# Substitutions in a nanobody directed at a DUF4926 protein

The surface this nanobody covers on its target, a DUF4926 domain-containing protein from Pseudarthrobacter, comprises a short helix with acidic and aromatic side chains, several largely nonpolar strand residues, and the neighbouring loops.

Target sequence: MSKPKPLAVFRDSEEHPMNEVLADFIGSVVTVTRKDGRRHWGLLRPEVLDDYEVVMPDTGAPLATFDRQEIVELAVWSEA

Starting nanobody, 126 residues: QVQLQESGGGLVQAGGSLRLSCAASERTLNLNMMGWFRQGPGKEREFAAAISLRRGSTYYADSVKGRFTISRDNDKNTVYLQMNSLKPDDTAVYYCAALVWEYTARTGLEIVKLYWGQGTQVTVSS

Structure prediction before any mutation:
């Protein structure tokens, strides 16, 4: 068991578009799920324009970059 | 160090209502989000509701939508959970949670850290 369980999972919807969800969780350790099913884990940070990235929480090393429109699900991590 | 003080739990009959409150310590300046989780007997802790203190967005688990309402008091760093139409399955310890912005000196990154209250028991009898 190498990964902690996510505390909450939020999906893209008309009530909560993913761009608003991502904005609310900047600074959190998250797992994002792309439309194609790939997942990326890390500390959520804004990137240039409308892109976002996840980085290693303890070093800041970049792990992945994505456009908000590519993400369908955000799982919020309880600890960094 | 953030401290969270829950109140409002108790025993209620099915169909009834309760209002939970959670106050964050007066000097917590970097609150990002507050919310409620719950853990029923023999179950894992699960998300119930949250509100962004910066943007005002509210989020609800499907199991509570339409019955629970989260709200905030901007002047007091306090959130409330209004629980209506309670069912026995809502019986749980309800934990207040807060996401607080903190700087990491080692990396220079600003990270949201999660803090928990002690929990308040809600028991819904049939």
């Amino acid at each position: 068991m190498s990964k902690p369980k996510p505390l909450a999972v939020f999906r893209d919807s008309e009530e909560h578009p993913m761009n608003e969800v991502l904005a609310d969780f900047i600074g959190s350790v998250v797992t994002v799920t792309r439309k194609d099913g790939r997942r990326h884990w890390g500390l959520l940070r804004p990137e240039v324009l409308d892109d976002y990235e996840v980085v290693m929480p303890d070093t800041g090393a970049p792990l992945a970059t994505f456009d908000r429109q590519e993400i369908v699900e955000l799982a919020v991590w309880s600890e960094a | 160090q953030v401290q969270l003080q829950e109140s409002g739990g108790g025993l209620v009959q099915a169909g009834g209502s309760l209002r939970l409150s959670c106050a964050a310590s007066e000097r917590t300046l970097n609150l990002n989000m507050m919310g409620w989780f719950r853990q029923g007997p023999g179950k894992e802790r699960e998300f119930a509701a949250a509100i962004s203190l910066r943007r005002g967005s509210t989020y609800y688990a499907d199991s509570v939508k339409g019955r629970f309402t989260i709200s905030r008091d901007n002047d007091k760093n306090t959130v409330y959970l209004q629980m209506n139409s309670l069912k026995p399955d809502d019986t749980a310890v309800y934990y207040c949670a807060a996401l607080v912005w903190e700087y990491t000196a080692r990396t220079g990154l600003e990270i949201v850290k999660l803090y928990w209250g002690q929990g308040t028991q809600v028991t819904v009898s049939s």

Residues are numbered sequentially along each chain, not by an antibody scheme. All structures and effects on binding come from a computer model's assessment of the interface, not from measurement.

In the starting design, the binder's CDR2 loop gathers around D24 of the target helix, while CDR3 reaches across target I26, G27 and L43. The framework covers target L7, A8 and F10. Each step alters the best binder so far, called the reference, and is compared with it.

## Step 1: Y59S/T107A

Set against the reference, the Y59S/T107A variant is predicted to bind far more weakly. Binder Y59, in CDR2, rests against target F10, H16 and D24 and hydrogen bonds to D24, whereas T107 in CDR3 only grazes target D58 and T59. The variant has no reliable bound arrangement. Loss of the tyrosine is the likelier cause, although this step cannot separate the substitutions.

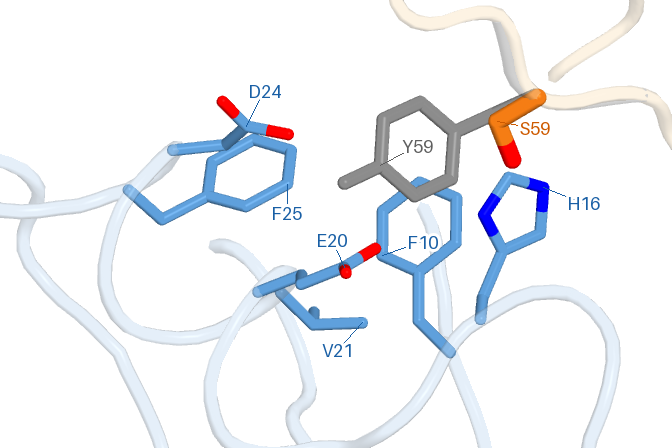
Y59S is laid onto the reference pose, with the old side chain gray, the new one orange, and target residues including F10, H16 and D24 blue. Dashes in these pictures mark polar contacts in a single prediction; the text follows the consensus of the predictions, so the two can differ.

## Step 2: R54K

Incorporating R54K is expected to leave affinity about the same. Neither arginine nor lysine makes a lasting target contact from this CDR2 position, and the positive charge is preserved. The reference keeps R54.

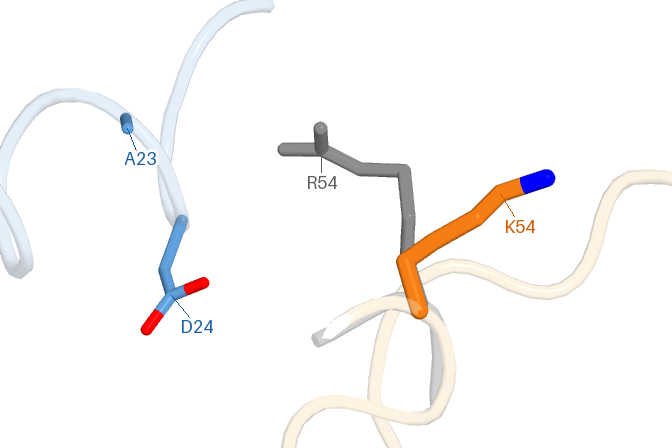
R54K is shown with target A23 and D24.

## Step 3: Y59F

Assessed with Y59F, the binder falls far below the reference in predicted binding. Phenylalanine retains the ring that lies against target F10 and H16 but lacks the hydroxyl that bonds to D24, and the model can no longer place the binder with confidence. This suggests that the hydroxyl matters and that aromatic packing alone is insufficient.

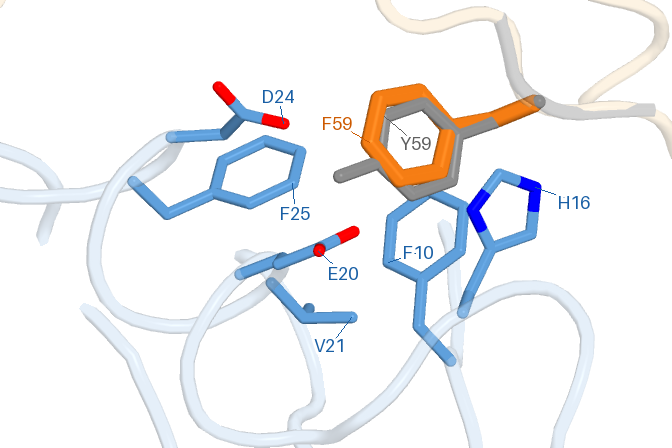
Y59F is overlaid on the reference pose beside target F10, H16 and D24.

## Step 4: V112P

The V112P mutant should, by prediction, bind less avidly than the reference. Binder V112, in CDR3, forms a backbone-to-backbone hydrogen bond with target G27. Proline touches target G27, S28 and V29, but has no amide hydrogen, and the bond disappears. Binder I111 also loses target L43. New packing of binder Y59 on target F25 and binder L114 on target L7 apparently fails to compensate.

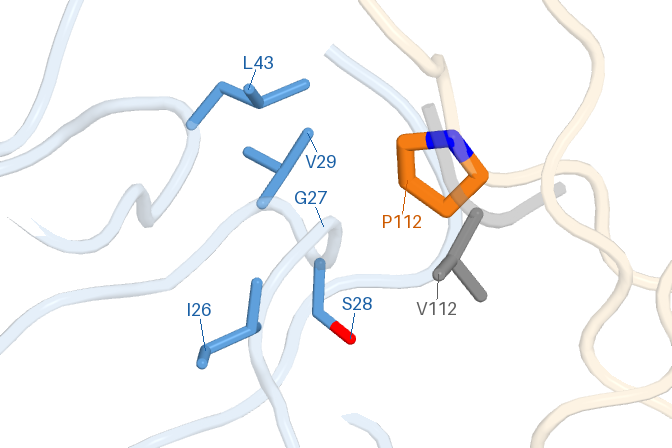
V112P is shown with target G27, S28, V29 and L43.

## Step 5: S52D

Given S52D, the model expects greatly diminished binding. Binder S52, in CDR2, hydrogen bonds to target D24. Aspartate would put a negative charge beside that carboxylate in place of a donor, which plausibly explains why no convincing complex emerges.

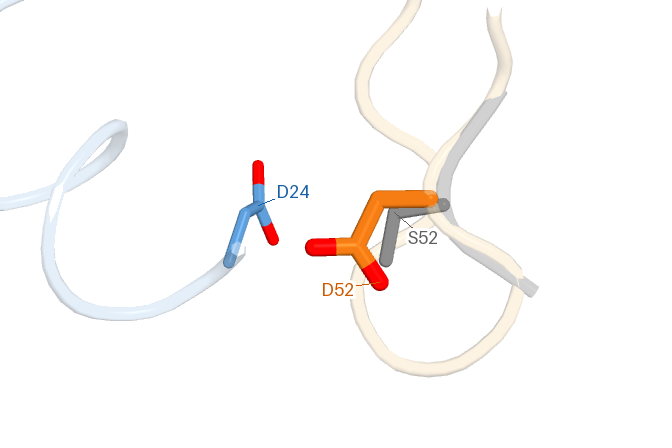
S52D is superimposed on the reference pose next to target D24.

## Step 6: S52E

S52E, compared with the reference, produces far looser predicted binding. The serine hydroxyl that bonds to target D24 is again removed, and the binder's placement is uncertain. Glutamate's extra length seems to offer no escape from the repulsion.

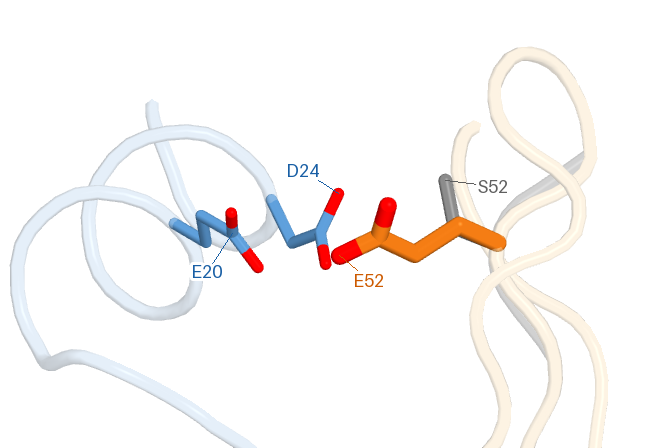
S52E is laid onto the reference pose near target E20 and D24.

## Step 7: Y59P

Against the reference, the Y59P variant is computed to bind much more weakly. Proline offers neither an aromatic ring for target F10 and H16 nor a hydroxyl for D24, and it may also distort the binder's backbone. The model settles on no dependable pose.

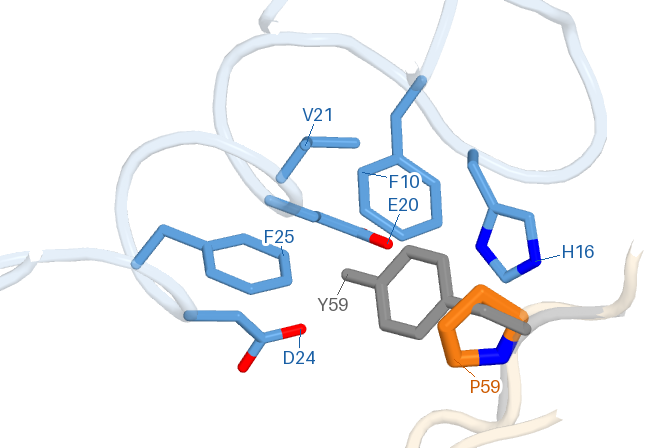
Y59P is overlaid on the reference pose among target F10, H16 and D24.

## Step 8: R55I

Incorporating R55I is predicted to reduce affinity sharply. Binder R55, in CDR2, lies along target A23 and D24 and forms a salt bridge with D24. Isoleucine is shorter, branched and uncharged, so it probably suits this acidic surface poorly. The variant's pose is too uncertain to reveal new contacts.

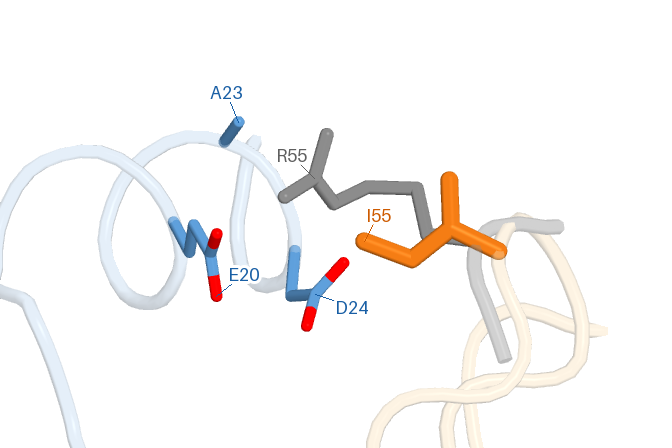
R55I is shown with target E20, A23 and D24.

## Step 9: Y59L

With Y59L, the binder greatly underperforms the reference in modelled binding. Leucine supplies hydrophobic bulk, but cannot reproduce tyrosine's flat face against target F10 and H16 or its hydrogen bond to D24. No trustworthy complex results, suggesting that nonpolar character is not enough here.

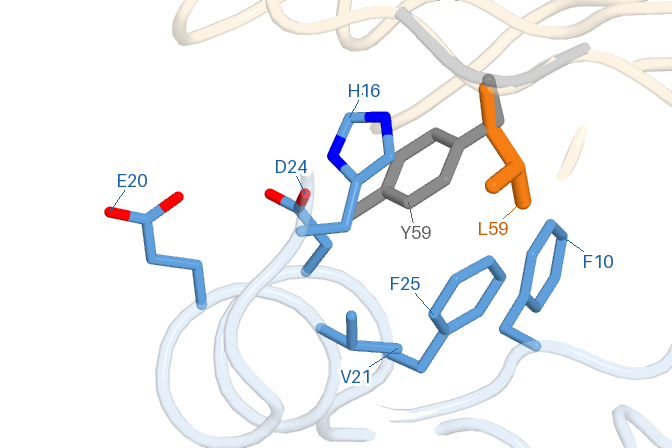
Y59L is superimposed on the reference pose beside target F10, H16 and D24.

## Step 10: R55E/I111L

The R55E/I111L mutant is expected to bind far less avidly than the reference. R55E turns the salt-bridge partner of target D24 into a like charge, while I111L reshapes a CDR3 side chain that rests on target L43. The model cannot position the variant reliably. Charge reversal is a plausible cause, but neither substitution is tested alone. The starting design remains the reference.

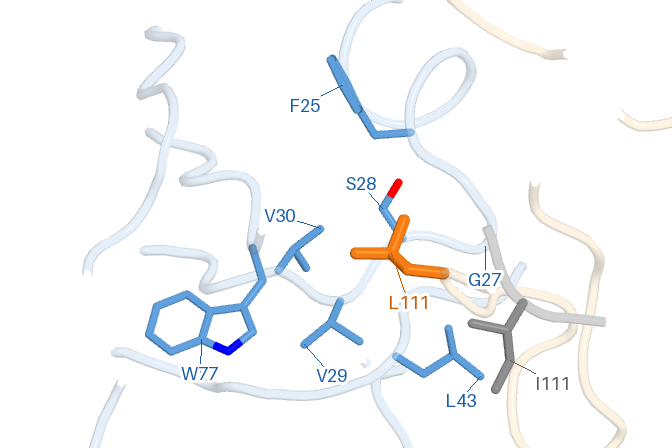
I111L is laid onto the reference pose with target residues including F25, V29 and L43.

## Step 11: S57N/L99R

Given S57N/L99R, the model expects improved binding. In CDR2, S57 hydrogen bonds to target D24, and the longer asparagine reaches both E20 and D24. In CDR3, arginine preserves the packing of L99 against target F25 while adding a hydrogen bond to target S28, as suits a side chain with a nonpolar stem and a polar tip.

Elsewhere, binder R55 gains a salt bridge to target E20, binder N32 loses its bond to the target D24 backbone, and binder L114 leaves target S78. The new polar contacts seem to outweigh these losses, although neither substitution can be credited separately. Both are carried into the new reference.

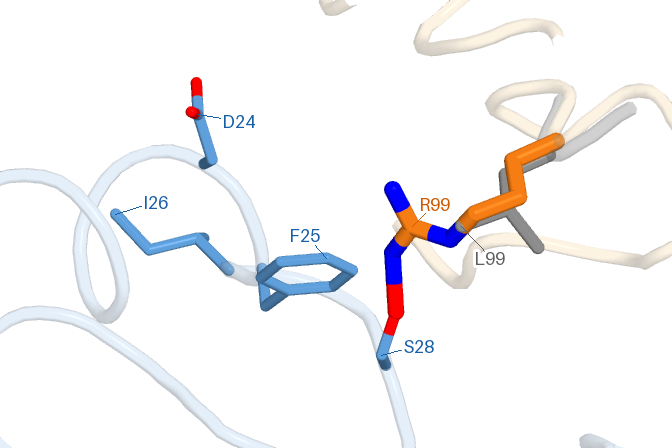
L99R is shown with target D24, F25, I26 and S28.

## Step 12: S52I/L109I

S52I/L109I, compared with the new reference, produces looser predicted binding. Binder I52 touches target D24 but cannot hydrogen bond as serine does. In CDR3, L109 spans target L43, R45 and G60, whereas isoleucine reaches only G60.

Binder R55 and N57 both lose their polar links to target E20, and R55 also leaves target A23. In exchange, binder N57 leans on target D24 and binder Y59 on target F25. Either the thinner polar network or the reduced CDR3 packing could be responsible, and neither substitution is kept.

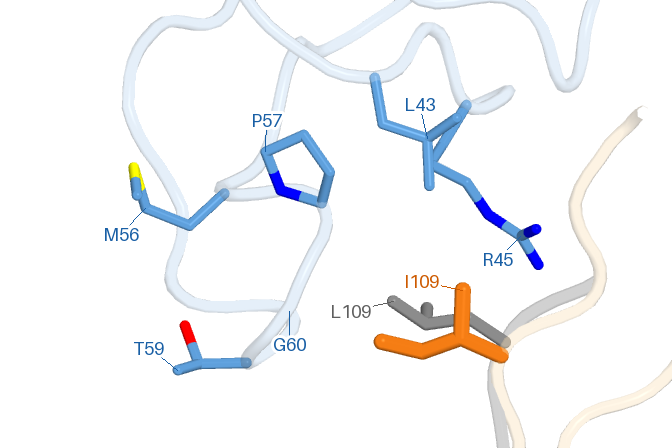
L109I is shown with target residues including L43, R45 and G60.

## Step 13: Y59V

Relative to the reference, the Y59V variant is predicted to bind far more weakly. Valine is probably too short to span target F10 and H16, and its side chain cannot bond to D24. Like every earlier replacement of this tyrosine, it leaves the complex poorly defined.

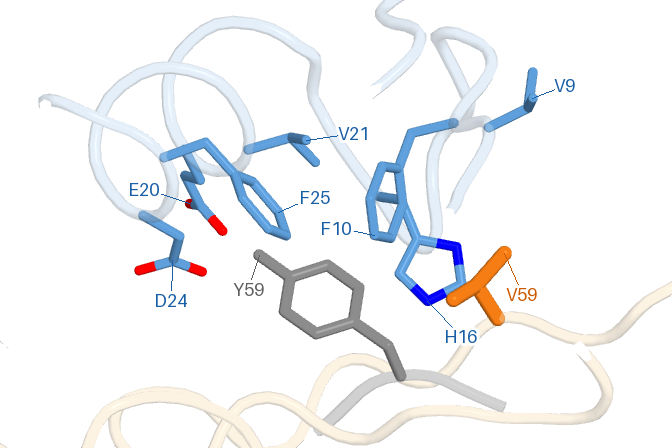
Y59V is shown among target F10, H16, D24 and their neighbours.

## Step 14: R106H

Incorporating R106H is computed to leave affinity essentially unaltered. Although this CDR3 arginine bonds to the backbone of target D58 in the starting design, it only brushes D58 in the current reference. Histidine does likewise, so there appears to be little to lose or gain. R106 stays.

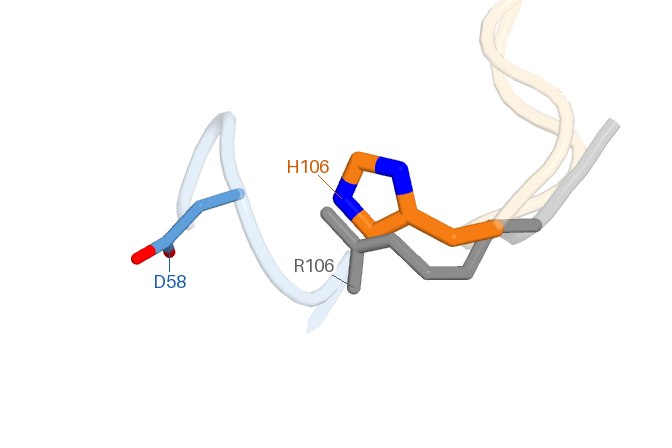
R106H is shown beside target D58.

## Step 15: R55Y

Assessed with R55Y, the binder underperforms the reference in predicted binding. Tyrosine lies against target E20 and A23, but gives up arginine's salt bridges to E20 and D24. Binder framework residues F37, E44 and F47 also lose contact with target L7, K5 and A8, respectively.

Binder N32 and R99 gain hydrogen bonds to the target D24 backbone, and binder Y59 meets target F25, evidently without making up the difference. Together with the other replacements of R55, this points to a preference for positive charge. The reference is unchanged.

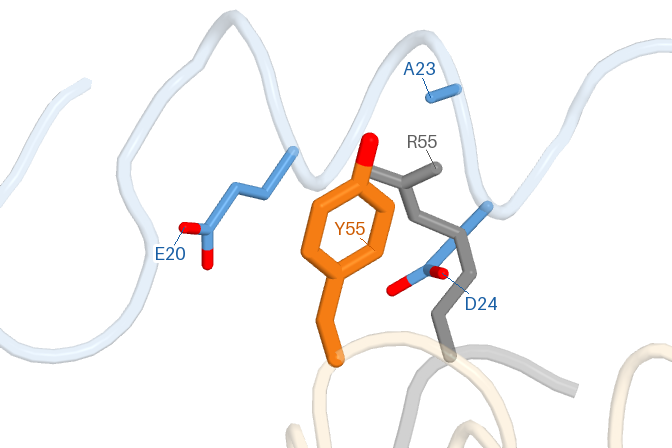
R55Y is shown with target E20, A23 and D24.

## Step 16: V112T

The V112T mutant should, according to the model, bind more avidly than the reference. Threonine has nearly the shape of valine and keeps both the packing and the backbone pairing with target G27. Its hydroxyl adds hydrogen bonds to the G27 backbone and to target S28, which probably account for the gain. Meanwhile, binder L109 exchanges target R45 for P57, and binder T107 loses its packing on target T59. The substitution is retained.

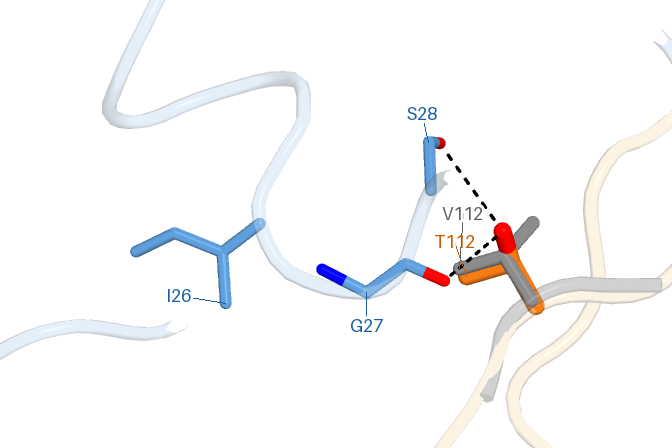
V112T is shown with target I26, G27 and S28.

## The resulting design and the target's preferences

The best design overall is S57N/L99R/V112T. Its predicted binding is far better than that of the starting nanobody, and its interface is modelled with moderate confidence.

Final sequence: QVQLQESGGGLVQAGGSLRLSCAASERTLNLNMMGWFRQGPGKEREFAAAISLRRGNTYYADSVKGRFTISRDNDKNTVYLQMNSLKPDDTAVYYCAARVWEYTARTGLEITKLYWGQGTQVTVSS

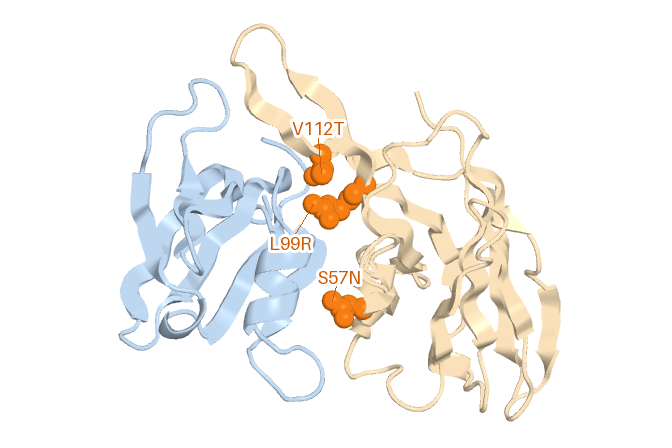
The whole final complex shows the target in pale blue and the binder in pale orange, with the S57N, L99R and V112T side chains as orange spheres.

The predictions favor a CDR2 that meets target E20 and D24 with hydrogen-bond donors and positive charge: a small serine at binder position 52, arginine at 55, and tyrosine, complete with its hydroxyl, at 59. Asparagine at 57 and the CDR3 arginine at 99 are favored as a pair. Beside target G27 and S28, binder position 112 does best with threonine, which combines a free backbone amide with a side-chain hydroxyl.

Nonpolar contacts surround these sites. Binder M33 covers target F25, binder W101 covers target I26, binder L109 and I111 share target L43, and framework aromatics cover target L7, A8 and F10, although no step isolates their contributions. Binder positions 54 and 106 tolerate the replacements tried.

The predictions argue against acidic side chains facing target D24, against proline at binder position 112, and against trading the polar contacts of CDR2 for packing alone.